Nanobody variants against arabinose-5-phosphate isomerase

The target is bacterial arabinose-5-phosphate isomerase.

Target sequence: MNNTDLIYLIKHFMHNELKAVEEVIDSPLSEFANLIKVLQSCQGKVVFIGVGKSGIIARKLAATFASTGTPSFFVHGTEAVHGDLGMVAKDDVVILISNSGETAEILATLPSLKKMGNYLISFTRSHHSSLAISCDLSVEIPVKSEADNLGLAPSCSSTVVLVVGDAVALALSELKKFTRADFGLYHPGGALGIKANS

Starting nanobody, numbered sequentially rather than by an antibody scheme: QWQLVESGGGLVQAGGSLRLSCTASGFTFSRHKQAWYRQTAGNEREWVAFISARGITNYAKSVKGRFTISRDNAKNTVYLQMNSLKPEDTAVYYCATAKLSDGGRGSYHWGQGTPVTVSS

A model of the two together, with the target as the first chain:
Amino acid sequence: MNNTDLIYLIKHFMHNELKAVEEVIDSPLSEFANLIKVLQSCQGKVVFIGVGKSGIIARKLAATFASTGTPSFFVHGTEAVHGDLGMVAKDDVVILISNSGETAEILATLPSLKKMGNYLISFTRSHHSSLAISCDLSVEIPVKSEADNLGLAPSCSSTVVLVVGDAVALALSELKKFTRADFGLYHPGGALGIKANS
Amino acid sequence: QWQLVESGGGLVQAGGSLRLSCTASGFTFSRHKQAWYRQTAGNEREWVAFISARGITNYAKSVKGRFTISRDNAKNTVYLQMNSLKPEDTAVYYCATAKLSDGGRGSYHWGQGTPVTVSS
């Protein structure tokens, strides 16, 4: 094995993940307009729920949402069933992340979340998964295979959800900046009025 | 017991329209996601559309823009308005209600189906 072969191997796996992202971008993304509208109208926080690798992605997305102007936090699915759903307020929108949509720890949160009455959104590879059919809005993020030769290691599925979630956070942030800019245009005395009085 | 009864299927020429209805009983209809699926002989059931308890709709790519799912909670009824029908829409159409089993697993309760044939 020479250095060129090693570099090619790394590039090969990077290209596998890139291809997975491109396939999602090329899909219709029909439910994403509804997703943005629901999140824009959210009067509480956006709560991300996940376990394992999806929990790591959920935690990252909560941080990205929060740092870009959308109040957000993460609840680990296992901790949720042991009382952490108490952190979820009436007006919060919940995003549950499970690539298969069949993760037991995630599904276990649904009876309580349904009783609490929160708006539920699923991020799964299939509208037909247990999680997706139980949520108000199902966001389908399909991944045909993982990046490794065995197709088992969570790679493409994690990367695609990360890219999608980041894009949603940034779109929401952009729409807020436009709204703030419009506010300044329609209230010209606001900033100038403060300066004139100081 | 949960019951779903589909109606409105039949024979229609390509380009035509049909409205399918599904009347539910035995559960609190307004709290459940409703779906339409369809099936051709020898194939698995294919998803057509969802409508959530809150009225949020999703459509399969093959029917978006042509089909409209709606619900009337006062009548315990979900509808599928099918416009611009094509021969490939020929199938048995099933109404389905999402339910939550122990452990939070989502599944469907199915109706008996109503056949739709679209002639060329």

All structures and binding effects described here are computed, not measured.

Swapping the binder's arginine 31 to glutamine in CDR1 and arginine 54 to tryptophan in CDR2 is predicted to strongly disfavor binding. Arg31 has no stable partner, but Arg54 hydrogen bonds to the backbone of the target's Gly117 and Asn118, lies against Tyr119 and Asp136, and forms a salt bridge with that aspartate. The variant cannot be placed reliably on the target, plausibly because tryptophan lacks the charge this site suits. The starting design remains the baseline.

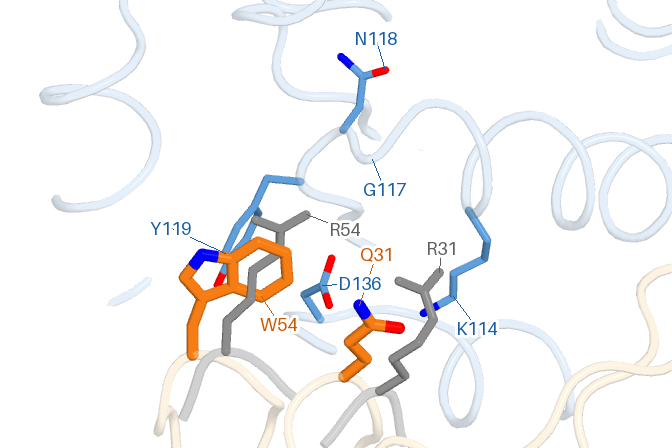
Arginine 54 to tryptophan and arginine 31 to glutamine, with old side chains gray, new ones orange, and target Lys114, Gly117, Asn118, Tyr119 and Asp136 blue. Each close-up shows one of several predicted models, with close polar atoms joined by dashes; some don't hold up in repeat predictions, and the text doesn't count them.

There is reason to expect that arginine 31 to leucine, with leucine 100 to alanine in CDR3, makes binding much weaker. Leu100 rests on the target's Leu110 and Pro111, a hydrophobic patch that alanine is probably too short to cover. No dependable complex emerges to confirm this, and both swaps are dropped.

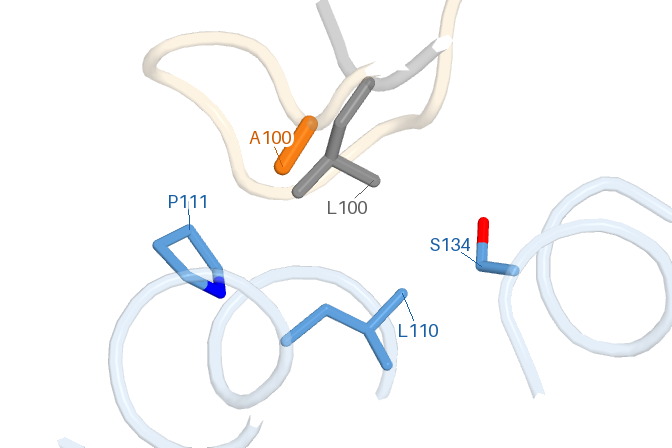
Leucine 100 to alanine, beside target Leu110, Pro111 and Ser134.

Swapped into the baseline, isoleucine 56 to tryptophan in CDR2 and glycine 106 to leucine in CDR3 severely impair predicted binding. Ile56 sits against the target's Tyr119, while the Gly106 backbone hydrogen bonds to the target's Ser130. Either larger side chain could crowd its site, though the variant's placement is too uncertain to say. Neither is kept.

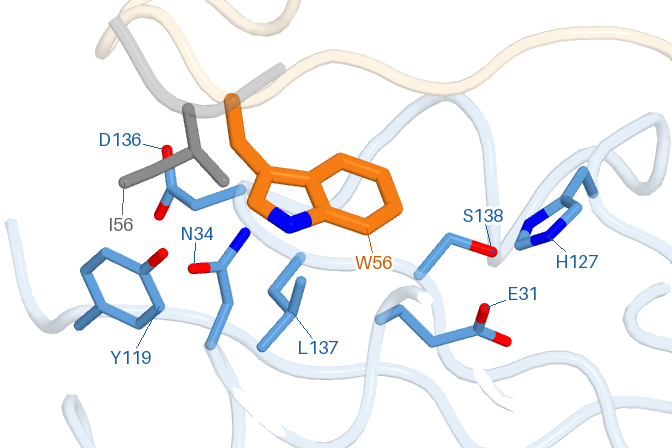
Isoleucine 56 to tryptophan, among target residues including Asn34, Tyr119, Asp136 and Leu137.

The predicted outcome for isoleucine 56 to aspartate with glycine 103 to threonine in CDR3, compared with the baseline, is a gain. Asp56 stays against the target's Tyr119 and adds a hydrogen bond to it, which isoleucine's side chain cannot make. Position 103 only grazes the target's Leu107 and Ala108 before and after, and the binder's Lys33 stops packing against target Ile133. The new hydrogen bond is a plausible explanation, but neither swap is tested alone. Both enter the baseline.

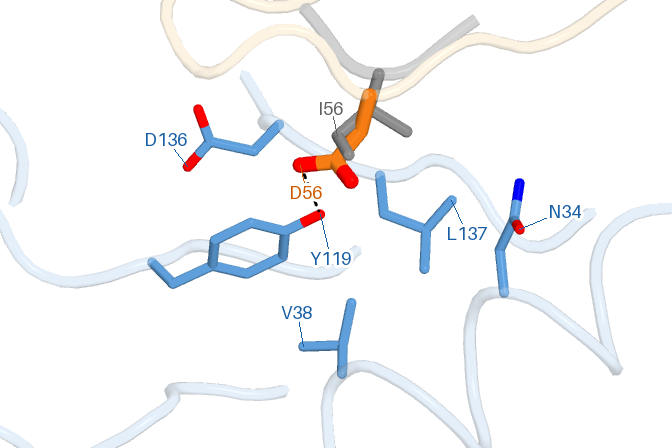
Isoleucine 56 to aspartate, with target Asn34, Val38, Tyr119, Asp136 and Leu137.

The variant with threonine 103 to tryptophan and glycine 106 to histidine is modelled as a badly compromised binder. It puts rings where CDR3 brushes the target's Leu107 and Ala108 and bonds to its Ser130. No credible bound structure results, perhaps because the loop no longer fits, and the baseline stands.

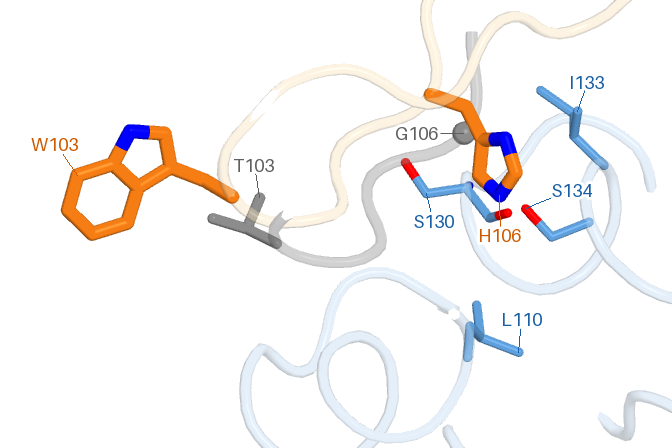
Glycine 106 to histidine and threonine 103 to tryptophan, overlaid on the baseline pose near target Leu110, Ser130, Ile133 and Ser134.

Within CDR2, phenylalanine 50 to leucine with aspartate 56 to glutamate strongly disfavors computed binding. In the baseline, Phe50 leans on the target's His127 and Asp56 bonds to its Tyr119. Leucine gives up the aromatic face, while glutamate carries the same charge one carbon farther out. Either could explain why the variant finds no clear seat, and neither is retained.

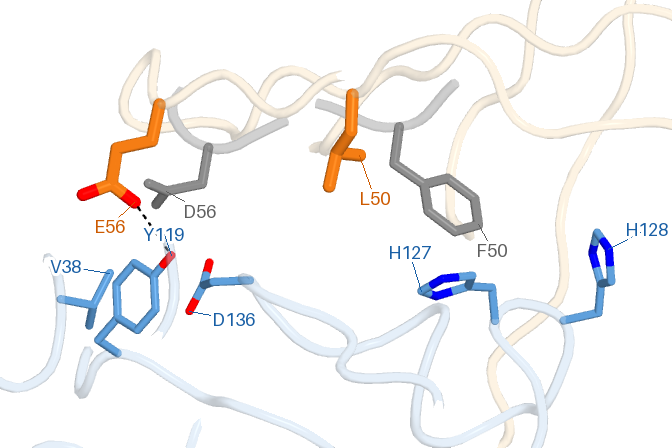
Aspartate 56 to glutamate and phenylalanine 50 to leucine, with target Val38, Tyr119, His127, His128 and Asp136.

Arginine 54 to lysine together with aspartate 56 to glutamate can be expected to make binding much weaker. Both original residues engage the target's Tyr119, and Arg54 also pairs with its Asp136; the new contacts cannot be assigned with confidence. Lysine keeps the charge but offers fewer hydrogen bond donors. Glu56 is shared with the previous loss, which casts suspicion on it without isolating it. The baseline is unchanged.

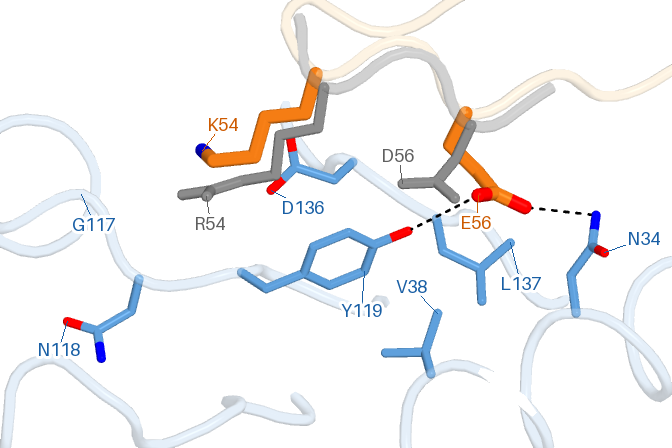
Arginine 54 to lysine and aspartate 56 to glutamate, near target Gly117, Asn118, Tyr119 and Asp136.

Introduced into CDR3, serine 101 to isoleucine and tyrosine 108 to leucine sharply impair modelled binding. Ser101 hardly reaches the target's Pro111, whereas Tyr108 lies against its Ile133. Leucine may cover that side chain less well than a ring, or the branched Ile101 may distort the loop. No trustworthy structure separates these possibilities, and the pair is set aside.

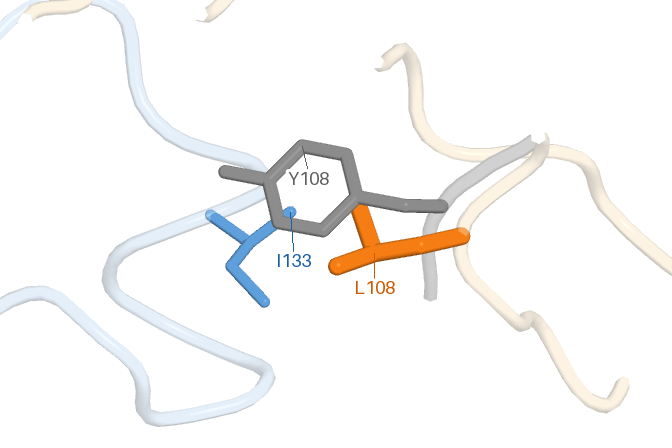
Tyrosine 108 to leucine, overlaid on the baseline pose beside target Ile133.

Against the baseline, the computed result for aspartate 56 to threonine with alanine 98 to isoleucine in CDR3 is a gain. Thr56 keeps the hydrogen bond and packing with the target's Tyr119 and now also meets Asp136 and Leu137. A neutral hydroxyl may suit the neighborhood of Asp136 better than another negative charge. Ile98 packs against the target's Ile133, which alanine only skimmed, and the binder's Lys33 and Phe50 close in on the same residue. The Gly106 backbone bond to target Ser130 is lost. Either swap could drive the gain, and both join the baseline.

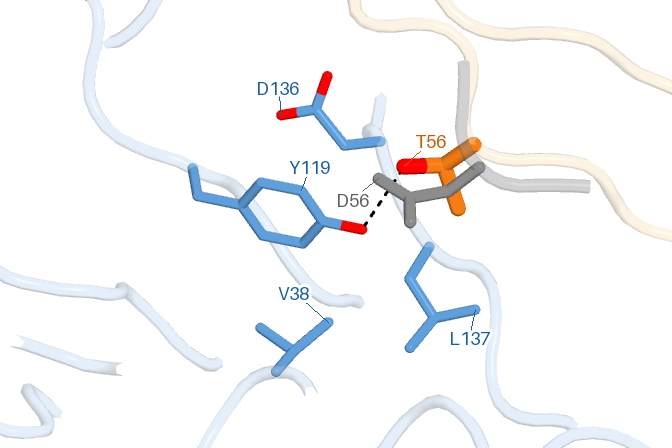
Aspartate 56 to threonine, with target Val38, Tyr119, Asp136 and Leu137.

The variant carrying serine 101 to threonine and glycine 106 to lysine behaves in the prediction as a far poorer binder. Ser101 makes only glancing contact with the target's Pro111, as Gly106 now does with its Ser130, Ile133 and Ser134. These contacts do not explain why the complex becomes uncertain, although the loop may need glycine's backbone freedom. Neither swap carries forward.

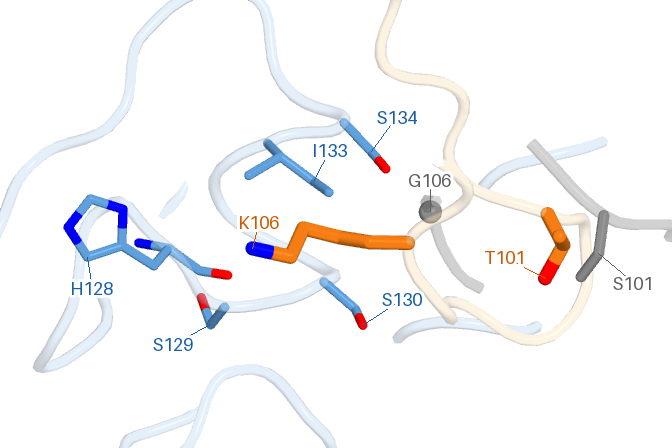
Glycine 106 to lysine and serine 101 to threonine, overlaid on the baseline pose near target His128, Ser130, Ile133 and Ser134.

Asparagine 58 to phenylalanine in CDR2, with isoleucine 98 to phenylalanine, is predicted to weigh heavily against binding. Asn58 hydrogen bonds to the backbone of the target's Ser138, which a phenyl ring cannot do, and Phe98 may be too large for the place Ile98 fills against target Ile133. The variant has no well-defined binding mode, and the baseline holds.

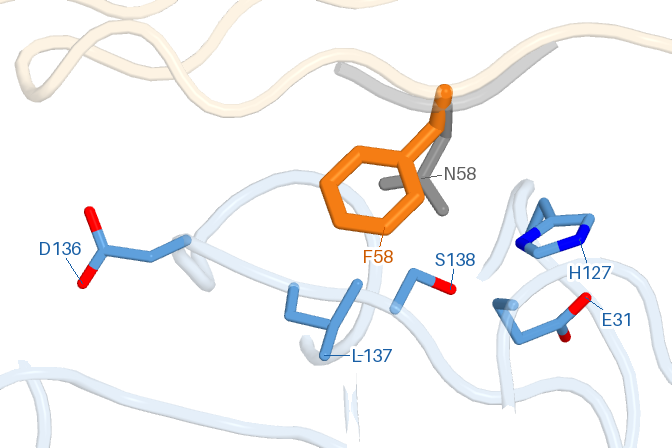
Asparagine 58 to phenylalanine, overlaid on the baseline pose with target Glu31, His127, Asp136, Leu137 and Ser138.

There is reason to expect much weaker binding from glycine 106 to glutamine with serine 107 to threonine. These CDR3 neighbors only skirt the target around Ile133, and their replacements cannot be positioned reliably, so contacts offer little explanation. Losing a glycine beside a newly branched residue might restrict the loop. Both swaps are left out.

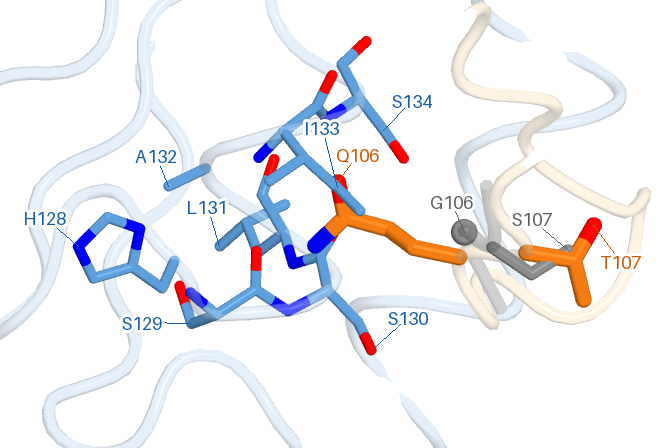
Glycine 106 to glutamine and serine 107 to threonine, overlaid on the baseline pose along target His128 through Ser134.

Swapped into the baseline, serine 52 to methionine in CDR2 and glycine 106 to leucine greatly impair predicted binding. The small, polar Ser52 sits against the target's Asp136, an unpromising place for a long nonpolar side chain. Leu106, replacing a glycine that lightly touches the target, also featured in an earlier loss. With no convincing complex to apportion blame, neither is kept.

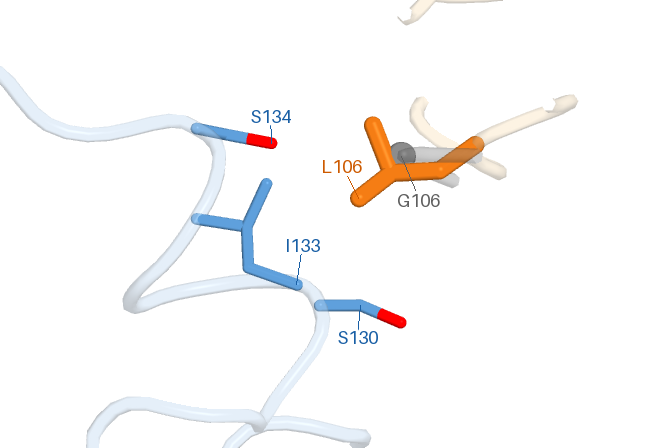
Glycine 106 to leucine, beside target Ser130, Ile133 and Ser134.

The modelled outcome for arginine 31 to lysine with arginine 54 to lysine, relative to the baseline, is a gain. Position 31 still has no lasting contact. Lys54 keeps the salt bridge to the target's Asp136, the backbone bond to Gly117 and the packing against Tyr119; it loses the Asn118 bond and adds packing against Asp136. This modest exchange does not clearly explain the gain, but it suggests that Glu56 was the main problem in the earlier Lys54 variant. Both lysines enter the baseline.

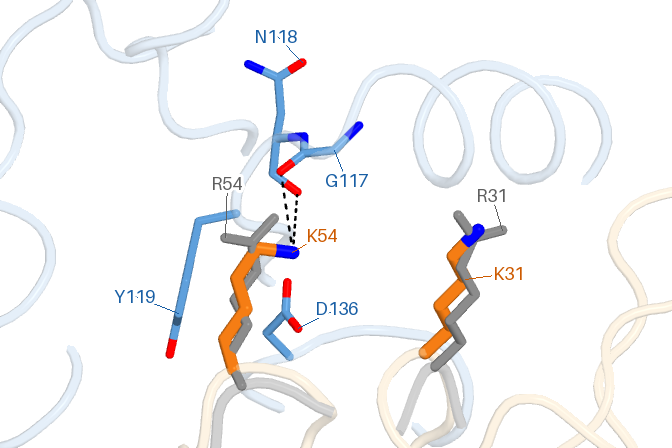
Arginine 54 to lysine and arginine 31 to lysine, with target Gly117, Asn118, Tyr119 and Asp136.

The variant with glycine 106 to tyrosine and serine 107 to arginine is computed to be a compromised binder. Tyr106 gains packing against the target's Ser130 and Ile133, while Arg107 gives up serine's faint touch on Ile133 and finds no regular partner. Elsewhere, the binder's Trp47 and Thr56 stop packing against target His127 and Tyr119 respectively, and its Thr57 loses a backbone hydrogen bond to target Asn34. The local gain appears to cost fit across the interface, and the baseline stays.

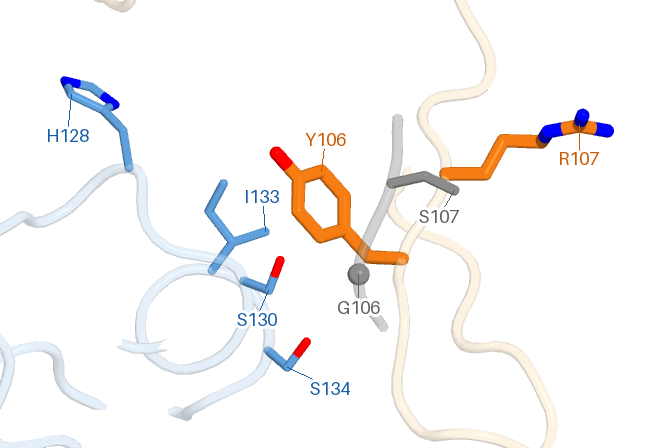
Glycine 106 to tyrosine and serine 107 to arginine, near target His128, Ser130, Ile133 and Ser134.

Within CDR3, isoleucine 98 to arginine with tyrosine 108 to arginine strongly disfavors predicted binding. Both original side chains press against the target's Ile133. Burying charged groups against that nonpolar residue is probably costly, and the variant yields no reliable complex. Neither swap is adopted.

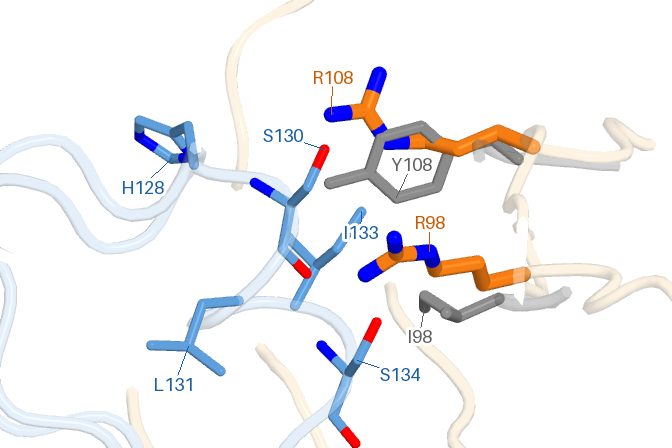
Isoleucine 98 to arginine and tyrosine 108 to arginine, overlaid on the baseline pose near target His128, Ser130, Leu131, Ile133 and Ser134.

The best design overall differs from the start by Lys31, Lys54, Thr56, Ile98 and Thr103. It is predicted to bind far better than the starting nanobody, with moderate confidence in its modelled interface.

Final sequence: QWQLVESGGGLVQAGGSLRLSCTASGFTFSKHKQAWYRQTAGNEREWVAFISAKGTTNYAKSVKGRFTISRDNAKNTVYLQMNSLKPEDTAVYYCATIKLSDTGRGSYHWGQGTPVTVSS

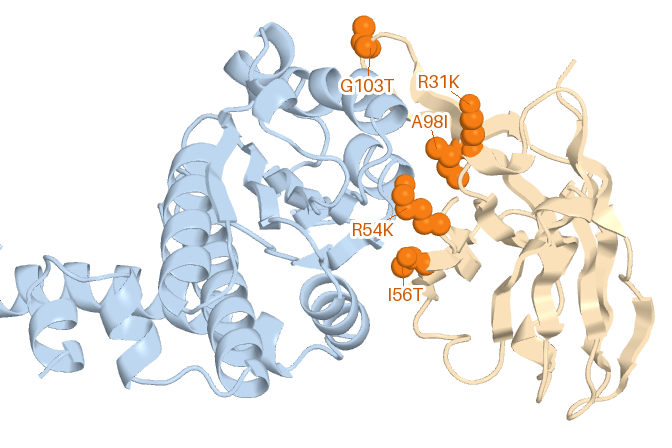
The whole final complex, with the target pale blue, the binder pale orange and side chains that differ from the start as orange spheres.

The predictions favor a binder that surrounds the target's Ile133 with nonpolar surface. Here that comes from Phe50, Ile98 and Tyr108, along with Lys33, which also hydrogen bonds to the backbone of target Ala132 and Cys135. Around the target's Tyr119 and Asp136, they favor a positive side chain at binder position 54, a compact hydrogen bonding one such as threonine at 56, and a retained serine at 52. The binder's Thr57 and Asn58 add hydrogen bonds to target Asn34 and Ser138. Further support comes from Leu100 on target Leu110 and Pro111, Arg105 paired with target Glu102, framework Trp47 on target His127 and His128, and framework Lys61 and Lys64 on target Pro28 and Ser30.

The predictions disfavor variants with tryptophan at binder position 54, tryptophan or glutamate at 56, large nonpolar residues at 52 or 58, phenylalanine at 98, arginine at 98 and 108, or smaller side chains at 50, 100 or 108. They also favor keeping Gly106, since every variant that replaces it fares worse. All swaps come in pairs, so each of these single-position preferences remains an inference.